# An antibody Fv against the helical face of a Lactobacillaceae phage protein

The surface that this antibody covers on its target, a phage protein from Lactobacillaceae, is built from helices. One stretch is rich in aspartate and glutamate, interrupted by an arginine. Another offers small side chains (alanine, serine and threonine) that leave room for a binder to come close, and it ends in a tyrosine and nearby arginines.

Target sequence: MKNNSGADKMFNYSTYQTLPDALTFEQALALYNQIHIPEAENDADFNELWQDVVRSAVTYVADRNQWQLMTTTEKAAFDHRRTLDHNSYMATVVALGRYCNRQWQVDWLPLLGTPEQNRKRFGDFAGYLVLFGNLAAR

Starting Fv: VH: EVQLEESGGGLVTPGGSLRLSCAASGYDMDSFFSSWVRQTPEKRLEWVAFIFHDGIATSYPDTVKGRFTISRDDAKNTLYLQMSSLQSEDTAMYYCTRDTLYSARYWGRGTTLTVSS VL: QAVVTQESALTTSPGETVTLTCRSSTGAVTEGHNANWVQEKPDHLFTGLIGATNRRFAGVPVRFSGSLIGGKAALTITGAQTEDEAIYFCALRYDNLRVFGGGTKLTVL

Predicted structure:
Amino acid sequence: MKNNSGADKMFNYSTYQTLPDALTFEQALALYNQIHIPEAENDADFNELWQDVVRSAVTYVADRNQWQLMTTTEKAAFDHRRTLDHNSYMATVVALGRYCNRQWQVDWLPLLGTPEQNRKRFGDFAGYLVLFGNLAAR
Amino acid sequence: EVQLEESGGGLVTPGGSLRLSCAASGYDMDSFFSSWVRQTPEKRLEWVAFIFHDGIATSYPDTVKGRFTISRDDAKNTLYLQMSSLQSEDTAMYYCTRDTLYSARYWGRGTTLTVSS
Amino acid sequence: QAVVTQESALTTSPGETVTLTCRSSTGAVTEGHNANWVQEKPDHLFTGLIGATNRRFAGVPVRFSGSLIGGKAALTITGAQTEDEAIYFCALRYDNLRVFGGGTKLTVL
């Protein structure tokens, strides 16, 4: 039985059970499939939100790849843009997740976690989205 | 059907304050971004405020930063623009938009603000 | 601050192809500027047509297309219709800011 006085937050087990930093390929593929349910296929609002996810993922991945090739001085000058694009990408994913959950009661967002605590998992998913897009495009 | 309806415009003297409202229907605002855009008497469009889907993160151009505040009430599905220190240059038709990060497809019909002595 | 420039007015005829352009004071327009095109019809009726340079929104007629041409964003109307008579605004994104052009009045005679 939990004590709601705040002194014992052992029920806050979700905070204790943090997600791994990295997202695996198998997890990314499972997530992709949970996003692309049949109901979403011809939904105009889903398509708008999904295109924002894709565009922001491509932008962030390009920034990340460019950043990794920079000197320390160049990284310092570039970090504002990279962080801005990372945050923008994560915001598009959360917006899509809220939409899917309201529209179809499909709650896939917990597989990524939160932008505040799981920036790397969100970033890994962006990398996989670019990979999936290259394989599926055309 | 997505619909946006602005209200609260009117005549205000310089230095005054006013709050605009935008009632949304046909979608839930907490899944989208939102903006206020104004059209001046010279027919120029100016973006003046942006709010993220979370209802917390916001962005403003320097021309209105510190004077205008965008906010949202998800229970009422309503967007607000609180304006203060109004000047004649703020005279415009004000529109709310349903945005994604990269687009503003749906626009309201606008509400007029006139700032005049 | 960046300035976005459009033709002030263009005239075309039904069935003709017309191209509107959108130029940035900062240099060539790229995919990163996320060009948007918005149509204003009488009594302040605004409708988004195109985002992300060339992404036509659902329900927008296929005669409208967006592109990058010669360092500018472009809106092309292939086979203009009389109902296309309107004012067309472009908007370009600069980081967290969005800047509109002055609008092009399209007349279809």

Residues are numbered sequentially along each chain, not by an antibody convention. All structures and changes in binding described here come from computation, not experiment.

At the start, the first heavy-chain loop, CDR-H1, lies against target Tyr99 and Arg102, and CDR-H2 covers target Ala91. CDR-H3 reaches from target Glu48 and Asp52 across to target Ser88 and Thr92, while the light chain gathers around target Arg55. Each step is compared with the reference, meaning the best design so far.

## Step 1: heavy phenylalanine 32 to tyrosine, heavy arginine 98 to tyrosine

Assessed for binding to the target, the variant with tyrosine at heavy positions 32 and 98 is predicted to bind far less strongly than the reference. Heavy Phe32 originally rests against target Asp45, Leu49 and Tyr99, and heavy Arg98 forms salt bridges with target Asp45 and Glu48. The variant cannot be placed reliably, so its contacts are unknown. Removing a positive charge beside acidic residues is a plausible cost, but neither replacement is tested alone. The starting design remains the reference.

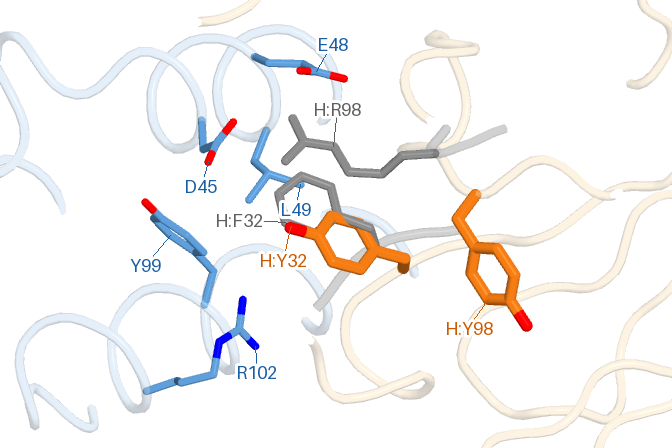
Heavy phenylalanine 32 and arginine 98 to tyrosine, with old side chains gray, new ones orange, and target Asp45, Glu48, Leu49, Tyr99 and Arg102 blue. These views use one predicted model apiece and draw its polar contacts as dashes; a bond that most other predictions lack is treated as absent in the text.

## Step 2: heavy phenylalanine 32 to methionine, heavy aspartate 54 to tyrosine

The binding prediction for heavy Met32 with heavy Tyr54 is a large loss. Methionine puts a flexible chain where a ring meets target Leu49 and Tyr99, and tyrosine adds bulk where heavy Asp54 only grazes target Arg98. Either could disturb the fit, and no dependable structure emerges to tell them apart. Both are dropped.

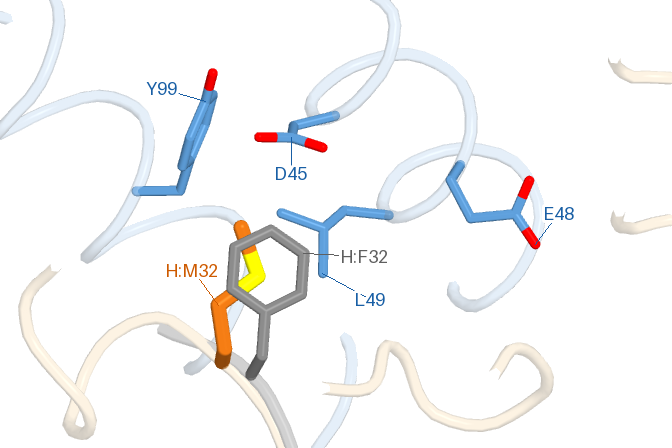
Heavy phenylalanine 32 to methionine, beside target Asp45, Glu48, Leu49 and Tyr99.

## Step 3: heavy leucine 101 to aspartate, heavy arginine 105 to lysine

Heavy Asp101 with heavy Lys105 is predicted to strongly disfavor complex formation. In the reference, heavy Leu101 lies on target Ser88 and Thr92 while its backbone hydrogen-bonds to target Asp52, and heavy Arg105 pairs with target Glu48. The new arrangement is uncertain. Lysine keeps the charge, so the likelier culprit is the aspartate, which trades nonpolar packing for a negative charge near target Asp52. The reference stands.

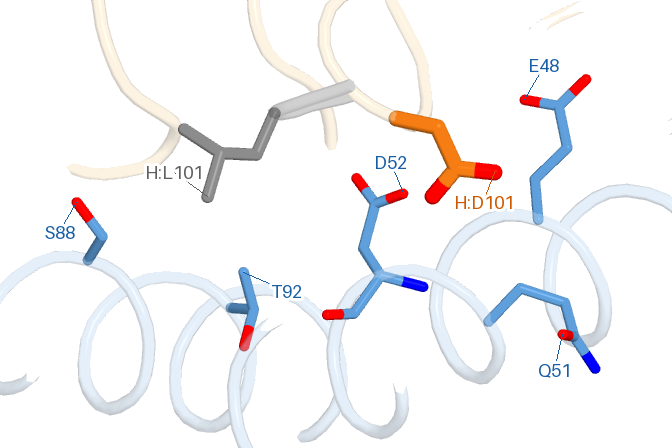
Heavy leucine 101 to aspartate, laid onto the earlier design's pose, with target Glu48, Gln51, Asp52, Ser88 and Thr92.

## Step 4: heavy serine 31 to isoleucine, heavy phenylalanine 32 to tyrosine

In the variant with heavy Ile31 and Tyr32, predicted recognition of the target improves over the reference. Heavy Ser31 touches only target Tyr99, whereas isoleucine also reaches target Arg98 and Arg102, whose long aliphatic stems can suit a branched nonpolar neighbor. Heavy Tyr32 keeps the contact with target Leu49 but gives up target Asp45 and Tyr99.

Elsewhere, heavy His53 and Tyr102 gain hydrogen bonds, while heavy Leu101 loses its own and heavy Asp28 stops packing against target Arg102. Both replacements are carried forward. Since tyrosine is acceptable at heavy position 32 here, suspicion for step 1 falls on the loss of heavy Arg98.

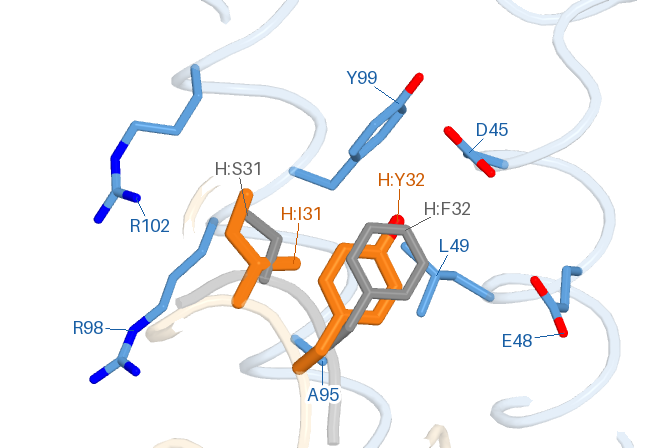
Heavy serine 31 to isoleucine and phenylalanine 32 to tyrosine, among target residues including Leu49, Arg98, Tyr99 and Arg102.

## Step 5: heavy tyrosine 32 to leucine, heavy phenylalanine 33 to isoleucine

With heavy Leu32 and Ile33, modelled binding moves sharply downward from the reference. Heavy Tyr32 covers target Leu49 and heavy Phe33 brushes target Ala91, but their successors yield no trustworthy complex. As in step 2, a large loss accompanies removal of the ring at heavy position 32, suggesting that a broad aromatic face matters there, although a second replacement clouds both cases. Neither is kept.

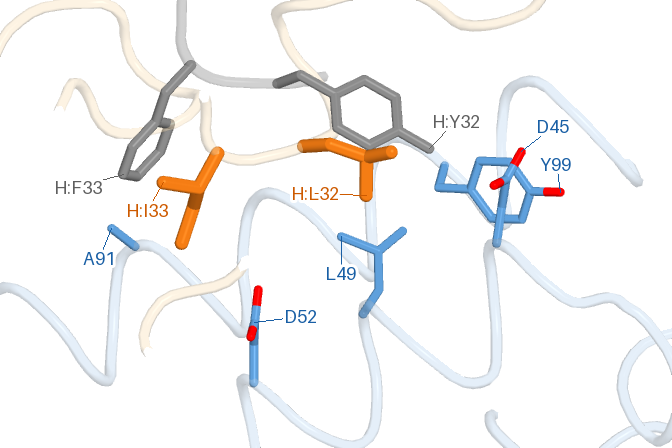
Heavy tyrosine 32 to leucine and phenylalanine 33 to isoleucine, with target Asp45, Leu49, Asp52, Ala91 and Tyr99.

## Step 6: heavy aspartate 54 to serine, heavy arginine 98 to asparagine

Heavy Ser54 with heavy Asn98 merits attention because it greatly impairs predicted binding. Position 54 merely swaps a glancing contact with target Arg98 for one with target Glu116. The short, neutral heavy Asn98, however, loses the salt bridges to target Asp45 and Glu48 and finds no steady partner.

The binder shifts, and heavy Tyr102 loses contacts with target Asp52, Arg55 and Ser56, which new salt bridges elsewhere apparently fail to offset. Together with step 1, this suggests that heavy Arg98 helps to position the antibody. The reference is unchanged.

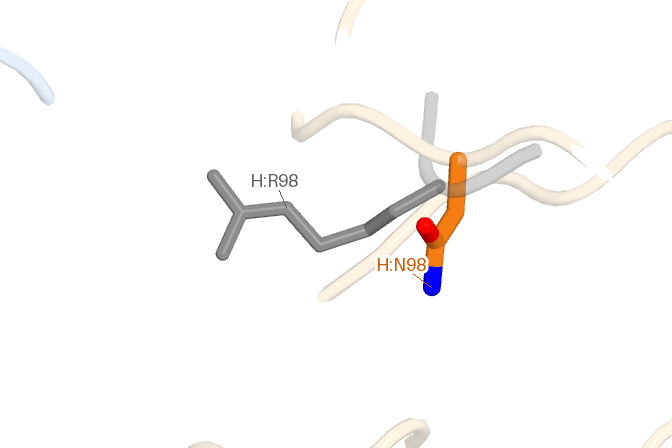
Heavy arginine 98 to asparagine, with the old binder laid onto the new pose and no target residue near enough to draw.

## Step 7: heavy isoleucine 31 to tyrosine, light arginine 55 to leucine

The variant carrying heavy Tyr31 and light Leu55 is expected to bind far less strongly than the reference. The tyrosine retains the isoleucine's partners, adds target Leu49 and hydrogen-bonds to target Arg102. Light Leu55 rests against target Arg55, removing a close approach of like charges but forfeiting a hydrogen bond to target Gln51 and a salt bridge to target Asp52.

The antibody moves, and heavy Thr100 also loses its hydrogen bond to target Asp52. Added bulk or lost polar pairing may be responsible, and both replacements are discarded.

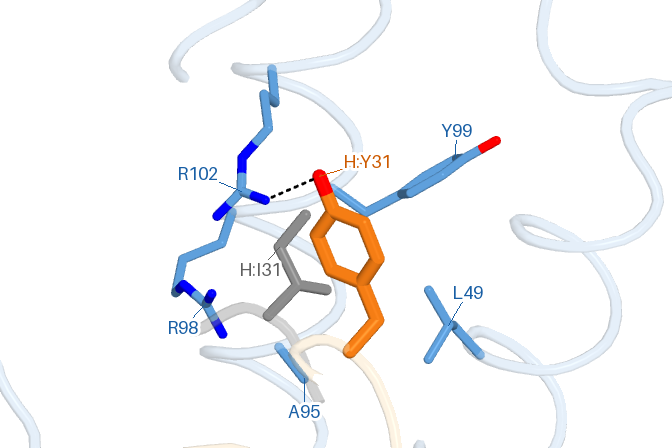
Heavy isoleucine 31 to tyrosine, with target Leu49, Ala95, Arg98, Tyr99 and Arg102.

## Step 8: light threonine 53 to tyrosine, light alanine 58 to glycine

For light Tyr53 with light Gly58, the computed verdict on binding is a loss. Threonine and tyrosine alike only skim target Arg55, and glycine gives up a faint contact with target Ala44, so the local changes explain little. The cost may be indirect, since light Glu31 loses its salt bridge and backbone hydrogen bond to target Arg55. The pair is set aside.

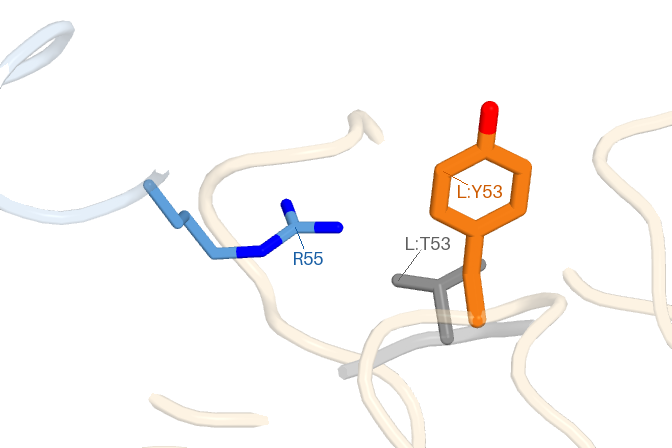
Light threonine 53 to tyrosine, beside target Arg55.

## Step 9: heavy aspartate 30 to tyrosine, heavy tyrosine 102 to phenylalanine

Heavy Tyr30 with heavy Phe102 is predicted to leave complex formation essentially unaffected. Position 30 exchanges its salt bridge with target Arg102 for packing against target Arg98, keeping its backbone hydrogen bond to the latter. Heavy Phe102 still lies across target Asp52, Arg55 and Ser56, but cannot hydrogen-bond to that serine's backbone. The ring seems to matter more than the hydroxyl, unless opposing effects cancel. The reference stays.

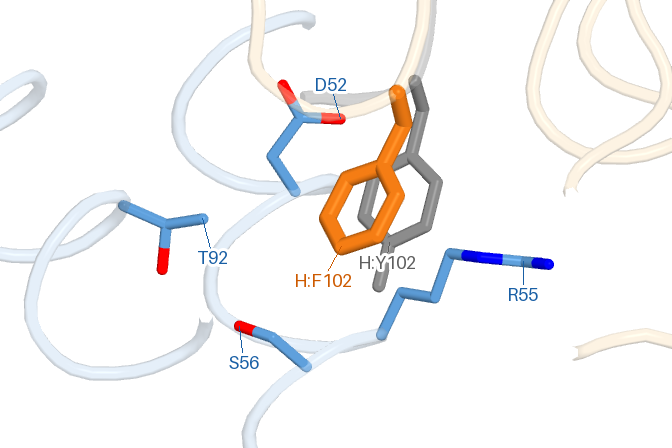
Heavy tyrosine 102 to phenylalanine, with target Asp52, Arg55, Ser56 and Thr92.

## Step 10: heavy histidine 53 to asparagine, light asparagine 96 to tyrosine

With heavy Asn53 and light Tyr96, modelled recognition of the target is better than in the reference. The asparagine preserves the histidine's hydrogen bond to the backbone of target Ala91 and its backbone link to target Arg98. It sheds the side-chain bond to that arginine and the packing against target Ala91 and Val94.

Light Tyr96 turns a marginal touch on target Leu84 into packing, as befits a ring beside a leucine, and heavy Ile31 now reaches target Ala95. The gain cannot be divided between the replacements, and both enter the reference.

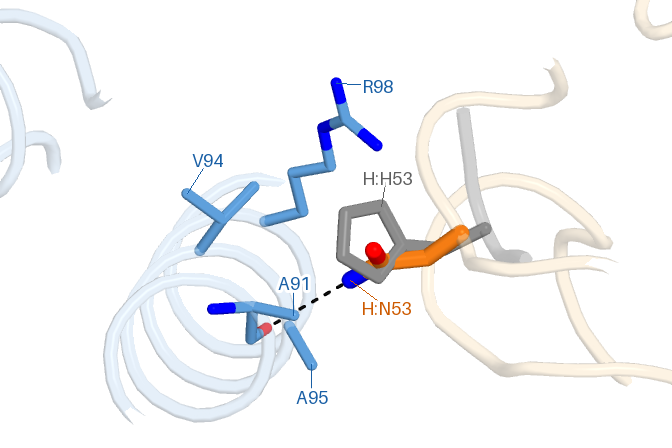
Heavy histidine 53 to asparagine, with target Ala91, Val94, Ala95 and Arg98.

## Step 11: heavy methionine 29 to phenylalanine, heavy alanine 57 to leucine

After heavy Phe29 and Leu57 are introduced, computed binding moves upward relative to the reference. Leucine reaches target Asn87, where the shorter alanine makes no lasting contact. Neither residue at position 29 engages the target steadily, so any effect there probably works through loop shape.

Heavy Phe33 gains packing against target Thr92 and heavy Leu101 recovers its backbone bond to target Asp52, while heavy Asp28, Asn53 and Tyr102 lose polar links. Closer packing may outweigh those losses. The pair is carried forward.

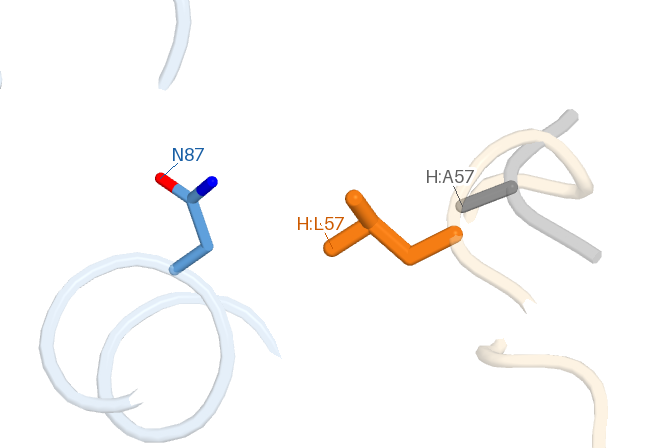
Heavy alanine 57 to leucine, beside target Asn87.

## Step 12: heavy aspartate 30 to tyrosine, light tyrosine 96 to alanine

Heavy Tyr30 with light Ala96 is instructive because it hardly moves predicted binding. Position 30 makes the same trade as in step 9. In the current reference, light Tyr96 lies against target Leu84 and Ser88 and hydrogen-bonds to target Asp85 and Ser88, whereas alanine keeps only the leucine contact. Several polar links lost in step 11 return and may compensate, though other contacts lapse, including the bridge from heavy Arg98 to target Asp45. The reference is retained.

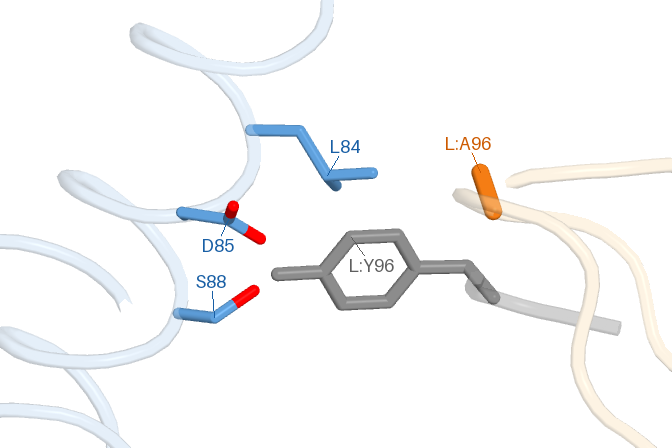
Light tyrosine 96 to alanine, with target Leu84, Asp85 and Ser88.

## Step 13: light arginine 55 to serine, light tyrosine 96 to glutamine

The variant with light Ser55 and Gln96 is predicted to bind about as strongly as the reference. Serine abandons target Gln51 and just grazes target Arg55, while glutamine holds only target Leu84. New contacts from heavy Tyr102 and light Ala52 may make up the difference. Unlike in step 7, light Arg55 has no salt bridge to lose here, which may explain the tolerance. Neither replacement is adopted.

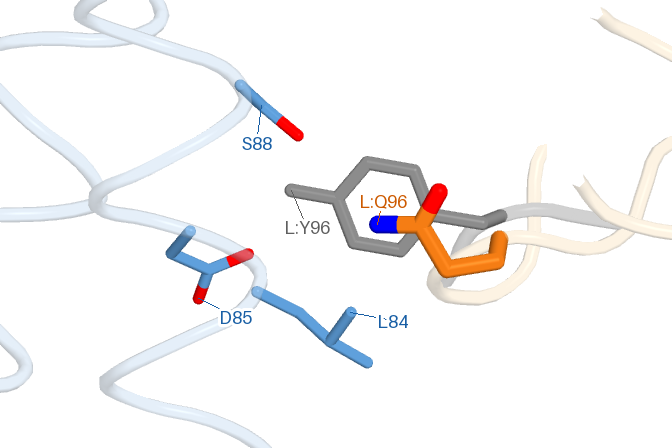
Light tyrosine 96 to glutamine, with target Leu84, Asp85 and Ser88.

## Step 14: heavy aspartate 30 to asparagine, light histidine 33 to lysine

The binding forecast for heavy Asn30 with light Lys33 is no appreciable change. Asparagine keeps the backbone hydrogen bond to target Arg98 and loses the salt bridge to target Arg102, but heavy Asp28 pairs with that arginine instead, perhaps covering the loss. Light position 33 has no stable target contact before or after. The reference holds.

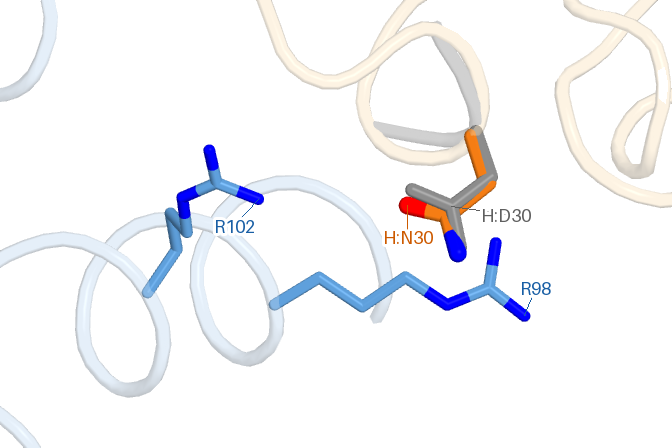
Heavy aspartate 30 to asparagine, with target Arg98 and Arg102.

## The resulting design

The best design is that of step 11, which is predicted to bind far better than the start and has a confidently modelled interface. It carries heavy Phe29, Ile31, Tyr32, Asn53 and Leu57, together with light Tyr96.

Final Fv: VH: EVQLEESGGGLVTPGGSLRLSCAASGYDFDIYFSSWVRQTPEKRLEWVAFIFNDGILTSYPDTVKGRFTISRDDAKNTLYLQMSSLQSEDTAMYYCTRDTLYSARYWGRGTTLTVSS VL: QAVVTQESALTTSPGETVTLTCRSSTGAVTEGHNANWVQEKPDHLFTGLIGATNRRFAGVPVRFSGSLIGGKAALTITGAQTEDEAIYFCALRYDYLRVFGGGTKLTVL

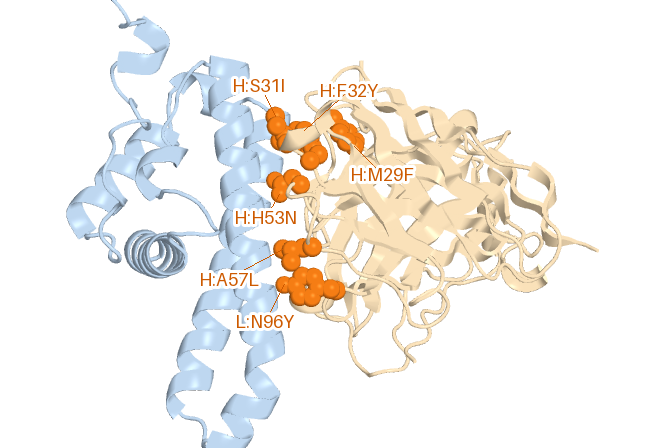
The whole final complex, with the target pale blue, the binder pale orange and side chains that differ from the start as orange spheres.

## What the target wants from a binder

Because the replacements come in pairs, preferences at single positions are inferences. On the acidic stretch, the predictions favor arginine at heavy 98 facing target Asp45, an aromatic ring at heavy 32 over target Leu49, and tyrosine or phenylalanine at heavy 102 across target Asp52 and Arg55. They also appear to favor keeping light Glu31 in touch with target Arg55.

From target Asn87 to Tyr99, they favor mostly nonpolar packing: isoleucine at heavy 31, phenylalanine retained at heavy 33, leucine at heavy 101, and leucine at heavy 57 accompanied by heavy Phe29. A compact hydrogen-bonding residue at heavy 53 suits the backbone of target Ala91. Heavy 30 accepts tyrosine or asparagine, and light 96 accepts tyrosine, alanine or glutamine, each of which contacts target Leu84.

The predictions argue against removing the charge at heavy 98, placing an acid at heavy 101, stripping the rings from heavy 32 and 33, or combining a bulky heavy 31 with a nonpolar light 55. Where a variant visibly shifts the antibody on this surface, its new contacts do not rescue predicted binding.